# Changing a minibinder against an HPt domain-containing protein

Our target was an HPt domain-containing protein.

Target sequence: MSEPQNPGSPGATPPSAPAGLDAVALGRLRELDPDGRHGVLQRVLTAFETSLSRMLVQLAAEREGGNAAVVAGVAHTLKSSSASVGALELARACAEVEHRLRTGEPGSLGGDIERLTLAGESALATVRAMLRP

Starting binder: MSAEEETKELLEQIDKEFEELFEKLSSSENPKFAAYMYDAMKDSQKEYKARIKELPKKDEKERKKLIKQIKKNVKDHLDEFENAIDIVKEAE

The two are predicted to dock like this:
Amino acid sequence: MSEPQNPGSPGATPPSAPAGLDAVALGRLRELDPDGRHGVLQRVLTAFETSLSRMLVQLAAEREGGNAAVVAGVAHTLKSSSASVGALELARACAEVEHRLRTGEPGSLGGDIERLTLAGESALATVRAMLRP
Amino acid sequence: MSAEEETKELLEQIDKEFEELFEKLSSSENPKFAAYMYDAMKDSQKEYKARIKELPKKDEKERKKLIKQIKKNVKDHLDEFENAIDIVKEAE
């Protein structure tokens, strides 16, 4: 079994933050409003944009001597909503940060905040581009 | 009020709030959405209750701080669940 690697493919970066949202998740949202008549996809993405923007502000406030309970709360809340819209890297980051904080594994709260912030900012940019192309 | 009594009241309050939202979800005409939302809401309910059950182990000052944070998180998260349910039901 050979890996399908394109020799000489220039500058392809593995998606740590995919350019689009996951097609399967978007498909599930589209099934809720198949002809787009009720604007379900746009309304769900708008709600996610609003929630994500607020939580990025909350994370920024915790960068200096932050509160782990606040960070865990953000990770928990964003985990399900990011999965719903197909922001899968953010959902994975949320699940992993939530797990680390719940289990008490040694780690850096600052590193958790940075990871969530980077994944969150990438997801936010993607959603905004979709909402205002 | 004792830590145990305060914890019991908060658990009951949260169960009531989630139950009201589960009832709203039960009228959805989309079974895939309802199943997905039910699972997300149950996961969230379990997580908040687990955090609340640890409160009697905290000293009074930390416990009161955590209660305020948990209540805020629950309110915000329930509002987001309800908004999603409303969006989908309006499209049904």
């Amino acid at each position: 079994m050979s890996e399908p690697q394109n020799p000489g493919s220039p500058g392809a970066t593995p998606p740590s933050a995919p350019a689009g949202l996951d097609a399967v998740a978007l498909g599930r949202l589209r099934e809720l409003d198949p002809d787009g008549r009720h604007g379900v996809l746009q309304r769900v993405l708008t709600a996610f944009e609003t929630s994500l923007s607020r939580m990025l502000v909350q994370l920024a406030a915790e960068r200096e001597g932050g509160n782990a309970a606040v960070v865990a709360g953000v990770a928990h809340t964003l985990k399900s909503s990011s999965a719903s819209v197909g922001a899968l890297e953010l959902a994975r980051a949320c699940a992993e940060v939530e797990h680390r904080l719940r289990t008490g594994e040694p780690g850096s709260l600052g590193g958790d905040i940075e990871r969530l912030t980077l994944a969150g900012e990438s997801a936010l940019a993607t959603v905004r581009a979709m909402l205002r192309p | 009020m004792s830590a145990e009594e305060e914890t019991k009241e908060l658990l009951e309050q949260i169960d009531k709030e989630f139950e009201e939202l589960f009832e709203k979800l039960s009228s959805s005409e989309n079974p895939k959405f309802a199943a997905y939302m039910y699972d997300a809401m149950k996961d969230s309910q379990k997580e908040y209750k687990a955090r609340i059950k640890e409160l009697p182990k905290k000293d009074e000052k930390e416990r009161k701080k955590l209660i305020k944070q948990i209540k805020k998180n629950v309110k915000d998260h329930l509002d987001e669940f309800e908004n999603a349910i409303d969006i989908v039901k309006e499209a049904e």

Every structure and binding outcome here was computed rather than measured.

## F33I, R51S and Q69F

In the predictions, F33I, R51S and Q69F together appeared to compromise binding severely. In the starting binder, our first baseline, Phe33 and Gln69 rested against the target's Leu32 and Val70 respectively, while Arg51 grazed its Ala72, Gly73 and His76. The variant could not be placed reliably, so we could not blame any one change.

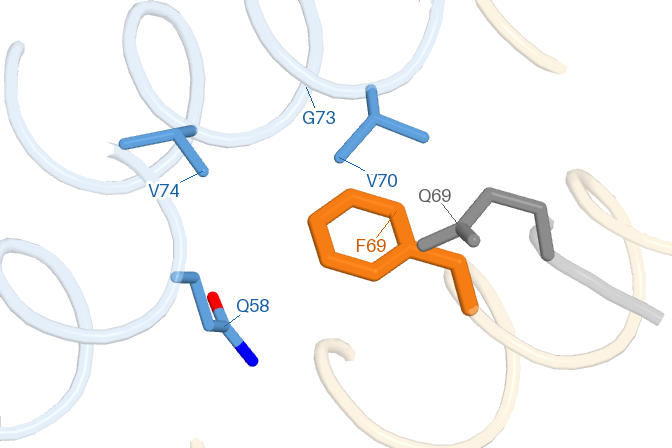
Q69F, with the old side chain in gray, the new in orange, and target Gln58, Val70, Gly73 and Val74 in blue. The close-ups each come from a single predicted structure, whose polar contacts are dashed; the text follows the consensus of the predictions, so the two can differ.

## H77L

When modelled, H77L seemed to help binding. On the binder's third helix, histidine had touched target His76 and Thr77, and leucine kept only Thr77. Perhaps a nonpolar side chain was easier to bury there. This became the baseline.

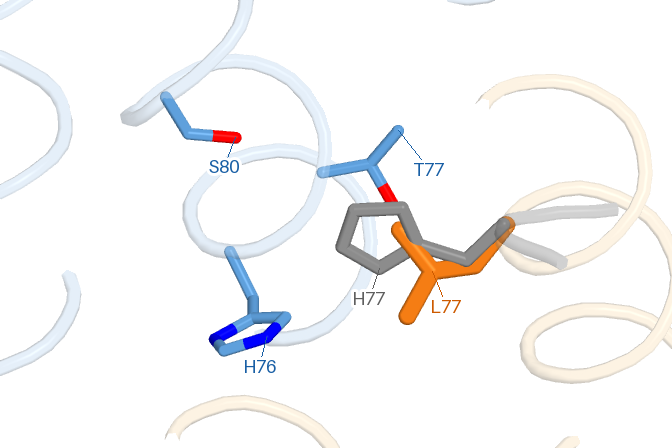
H77L beside target His76, Thr77 and Ser80.

## I87L

With I87L, the binder was expected to bind far less tightly. Farther along that helix, Ile87 had nestled against target Val40, Arg43 and Val44, and with leucine no reliable complex emerged. These side chains differ only in branching, which suggested that shape mattered.

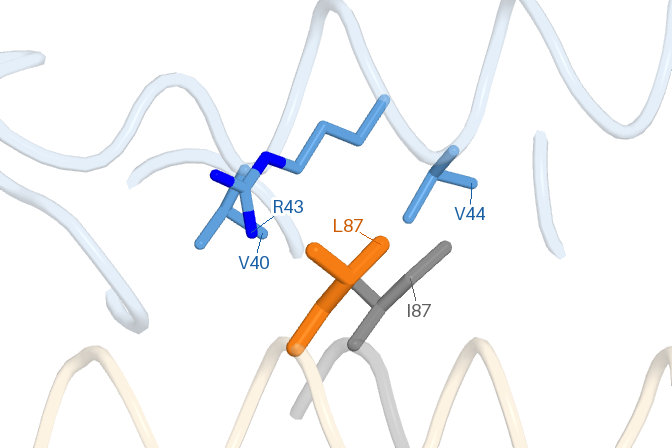
I87L beside target Val40, Arg43 and Val44.

## D76E

The D76E variant was predicted to bind the target better. Binder Asp76 had paired with target Arg54 at the start but had no stable partner in this baseline. Glutamate, one carbon longer, just reached target Gln58. So faint a contact hardly explained the gain, but the change was carried forward.

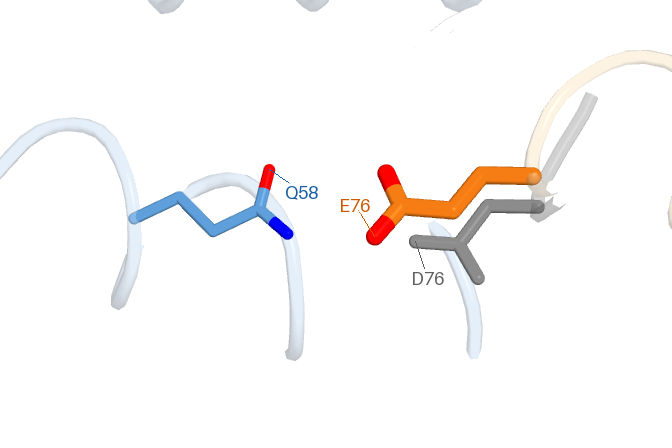
D76E beside target Gln58.

## E80Q

Our calculations indicated that E80Q strongly disfavored complex formation. Glu80, on the binder's third helix, had made a hydrogen bond to target Ser51 and a salt bridge to target Arg54. Glutamine kept the hydrogen bond, so the likely cost was losing the charge pair with little in return.

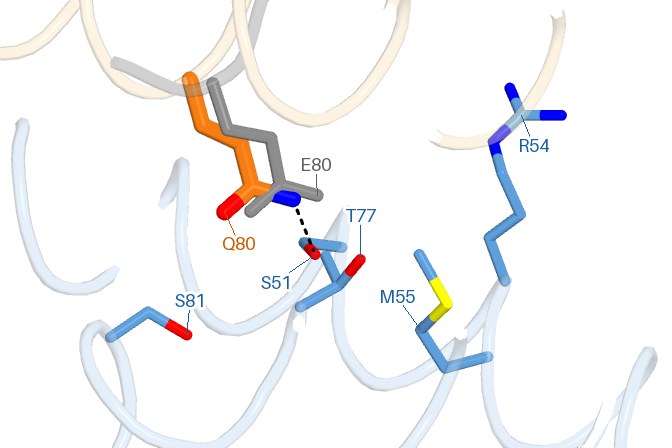
E80Q among target Ser51, Arg54, Met55, Thr77 and Ser81.

## N73I, L78I and E80F

In the predictions, N73I, L78I and E80F together appeared to boost binding. Binder Asn73 had hydrogen-bonded to the backbone of target Ala69. Isoleucine instead lay against target Met55, Val70, Gly73 and Val74, and its backbone bonded to target Thr77. Binder Phe80 gave up glutamate's polar contacts for packing against target Ala47, Phe48, Ser81 and Ser84. Position 78 had no stable partner before or after.

The binder also shifted. Its Asn30 reached target Leu32, and its Ser44 and Tyr48 gained hydrogen bonds, while its Tyr36 lost one. The added nonpolar burial plausibly supplied what glutamine at 80 had not, although we could not separate the three changes. All entered the baseline.

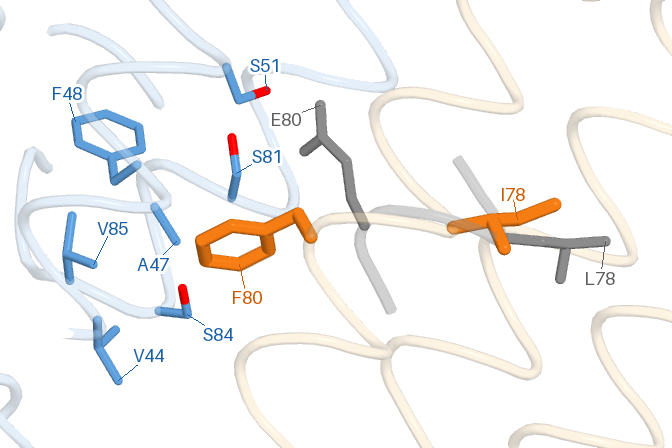
E80F and L78I, with target residues including Ala47, Phe48, Ser81 and Ser84.

## E76P

Once modelled, E76P seemed to hurt binding badly. In the shifted baseline, binder Glu76 lay against target Arg54 and Met55 and formed a salt bridge with that arginine. Proline still touched both, and binder Asp79 took over the bridge. So why the loss? Proline lacks the backbone hydrogen that a helix uses, and it probably strained the third helix.

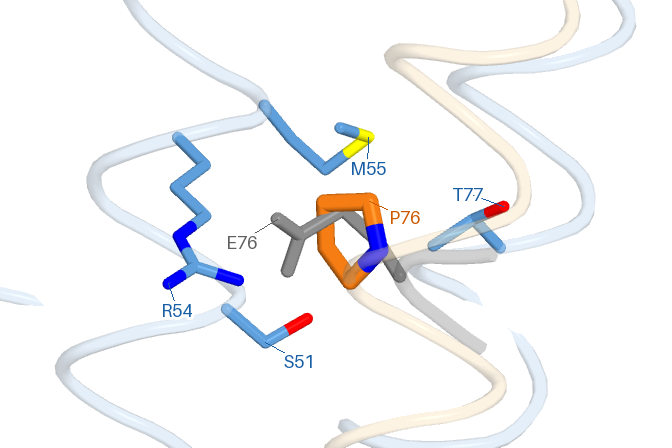
E76P beside target Ser51, Arg54, Met55 and Thr77.

## K32R

With K32R, the binder was expected to bind about as tightly. Neither side chain at this second-helix position held a contact with the target, and the charge was unchanged. The baseline kept lysine.

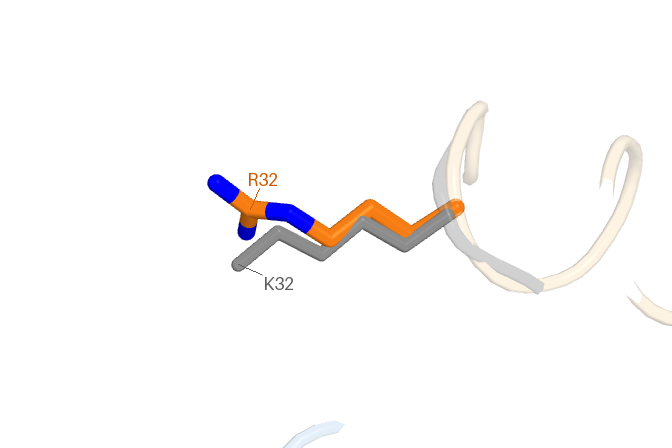
K32R, with no target residue near enough to draw.

## Y48S

The Y48S variant was predicted to bind far worse. From the binder's second helix, Tyr48 had covered target Gly73 and His76 and hydrogen-bonded to the target's Thr77 and Gly73 backbone. Serine lost all of this. It also has a hydroxyl, but presumably lacked the ring's reach and surface.

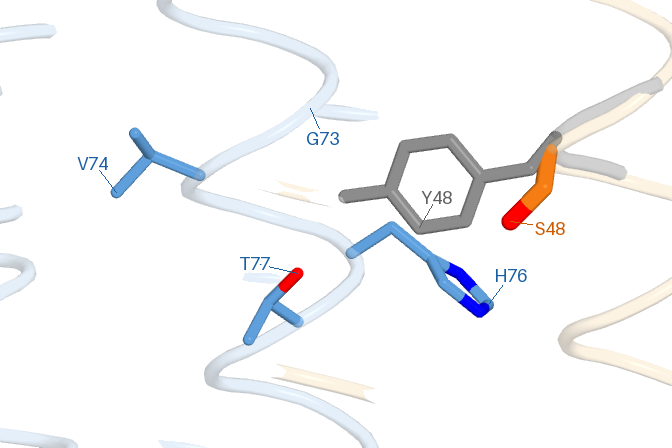
Y48S facing target Gly73, Val74, His76 and Thr77.

## A91E

Our calculations indicated that A91E strongly disfavored complex formation. Near the binder's end, Ala91 had touched target His38. Glutamate added a hydrogen bond to it and a salt bridge to target Arg43. Elsewhere, though, binder Ser44 lost its bond to target His76, and binder Ile73 left target Met55. The new polar contacts may not have repaid that disturbance.

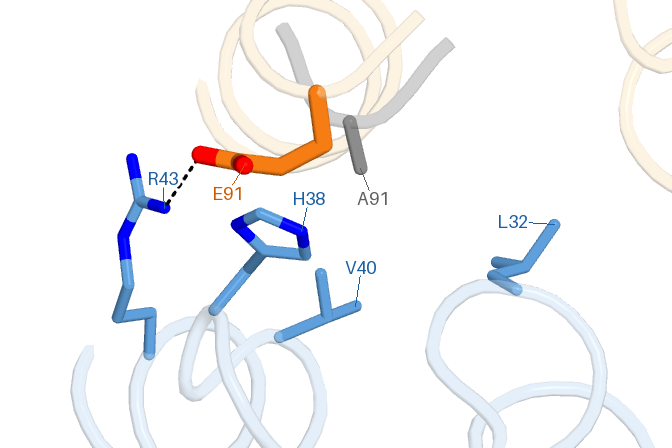
A91E near target Leu32, His38, Val40 and Arg43.

## E90R

In the predictions, E90R appeared to compromise binding severely. Binder Glu90 had formed a salt bridge with target Arg43, and arginine put two positive charges side by side. Repulsion was the natural explanation, and binder Tyr48 also lost its hold on target Gly73.

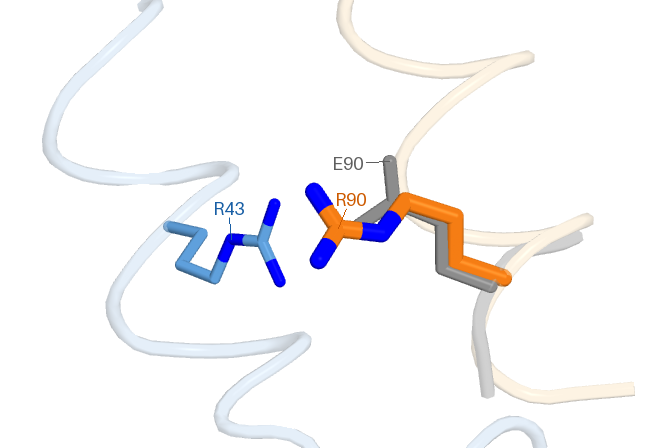
E90R beside target Arg43.

## K32R, D39K and K58Y

Modelled together, K32R, D39K and K58Y seemed to hurt binding badly. None of these binder positions had held a target contact, and only Arg32 gained one, a salt bridge to target Glu31. Since K32R alone had been neutral, suspicion fell on the other changes or the combination, but the contacts did not explain the loss.

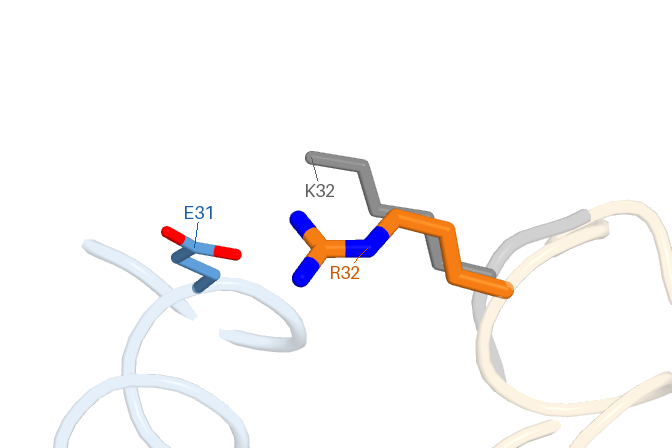
K32R beside target Glu31.

## Y36F, E47F and K71R

With Y36F, E47F and K71R, the binder was expected to bind about as tightly. Its Glu47 had touched target His76 and paired with target Arg102, despite the like charge of nearby target Glu98. Phenylalanine instead spread across target Ala72, Gly73, His76 and Glu98, while binder Arg51 lost its salt bridge to that glutamate.

Binder Phe36 stayed against target Ser84 without tyrosine's hydrogen bond, and position 71 remained unengaged. Gains and losses may have cancelled, and the baseline stood.

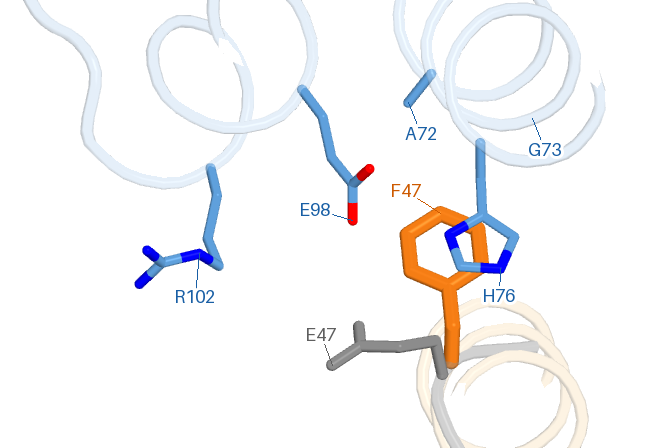
E47F among target Ala72, Gly73, His76, Glu98 and Arg102.

## E47L

The E47L variant was predicted to bind far worse. Leucine kept the contact with target His76 but lost the salt bridge to target Arg102. Recall that phenylalanine had lost it too. Its broader packing may have compensated where leucine's could not, though its companion changes clouded the comparison.

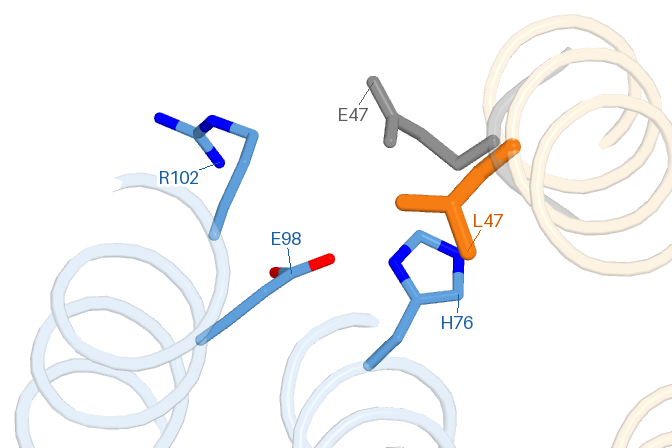
E47L beside target His76, Glu98 and Arg102.

## E90M

Our calculations indicated that E90M disfavored complex formation. Methionine lay against target Arg43 but could not replace the salt bridge. The setback was smaller than with arginine, as we would expect if removing an attraction cost less than turning it into a repulsion.

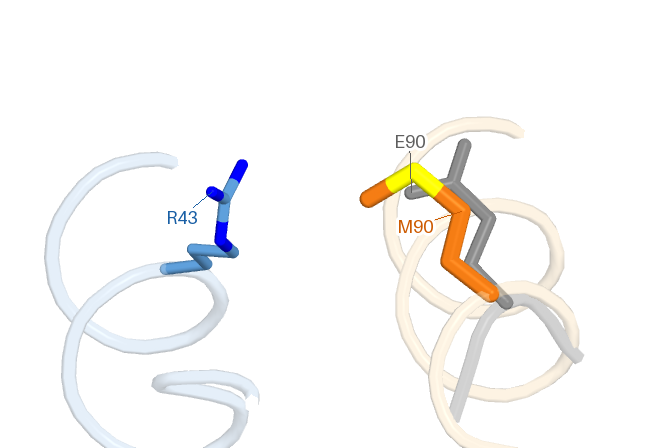
E90M beside target Arg43.

## R51M

In the model, R51M seemed to hurt binding badly. Arg51, on the binder's second helix, had paired with target Glu98. Methionine settled on target Gly73 instead, and binder Tyr48 lost its contacts there. Both the missing charge and the disturbed tyrosine may have contributed.

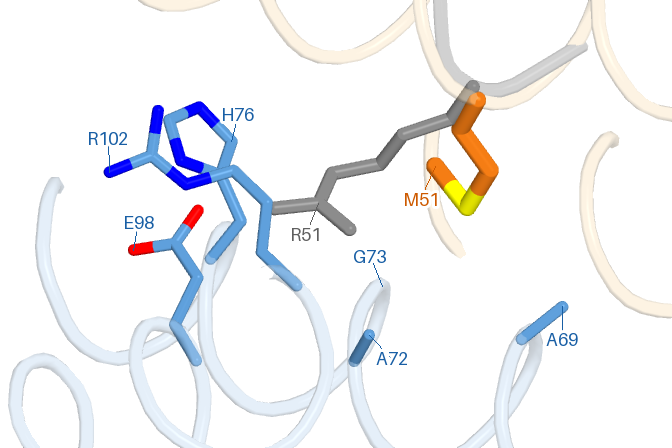
R51M with target residues including Gly73, His76, Glu98 and Arg102.

## R51K

With R51K, the binder was expected to bind about as tightly. Lysine preserved the salt bridge to target Glu98 and leaned on target His76. Set beside methionine, it suggested that positive charge mattered more than arginine's particular shape. The baseline kept arginine.

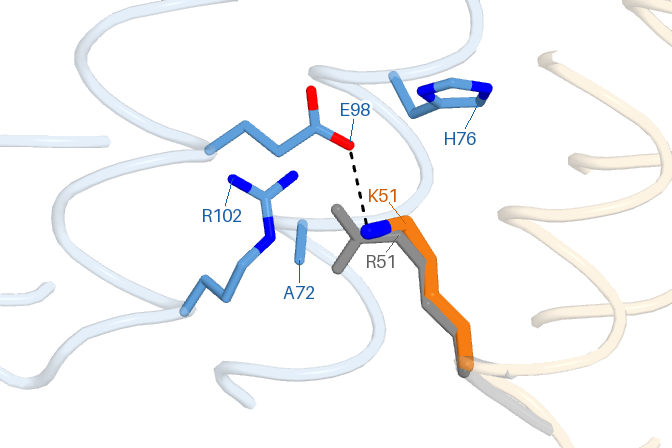
R51K beside target Ala72, His76, Glu98 and Arg102.

## What this target wanted from a binder

The best design carried N73I, D76E, H77L, L78I and E80F. It had a confidently modelled interface and was predicted to bind far better than the start.

Final binder: MSAEEETKELLEQIDKEFEELFEKLSSSENPKFAAYMYDAMKDSQKEYKARIKELPKKDEKERKKLIKQIKKIVKELIDFFENAIDIVKEAE

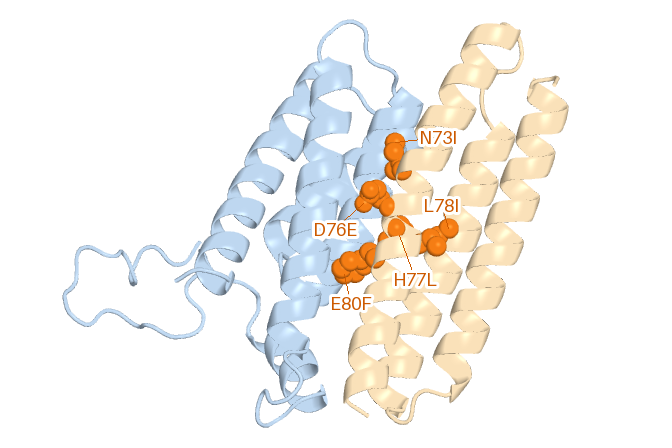
The final complex, with the target pale blue, the binder pale orange and the changed side chains as orange spheres.

So what did the predictions favor? Along the binder's third helix, they favored nonpolar side chains: Ile73 against target Met55, Val70 and Val74, Leu77 against target Thr77, Phe80 against target Ala47 and Phe48, and Ile87 against target Val40 and Val44. Remember that binder Ile73 and Phe80 were tested only as part of a group. On the second helix, Tyr48 supplied both an aromatic surface and hydrogen bonds.

Around that core, they favored complementary charges: binder glutamates at 76 and 90 facing target Arg54 and Arg43, and arginine or lysine at 51 facing target Glu98. Binder position 47 suited glutamate, opposite target Arg102, or possibly a broad aromatic ring.

They disfavored proline at binder position 76, serine at 48, leucine at 87, glutamate in place of the small Ala91, a positive charge at 90, and giving up a salt bridge without substantial packing in return.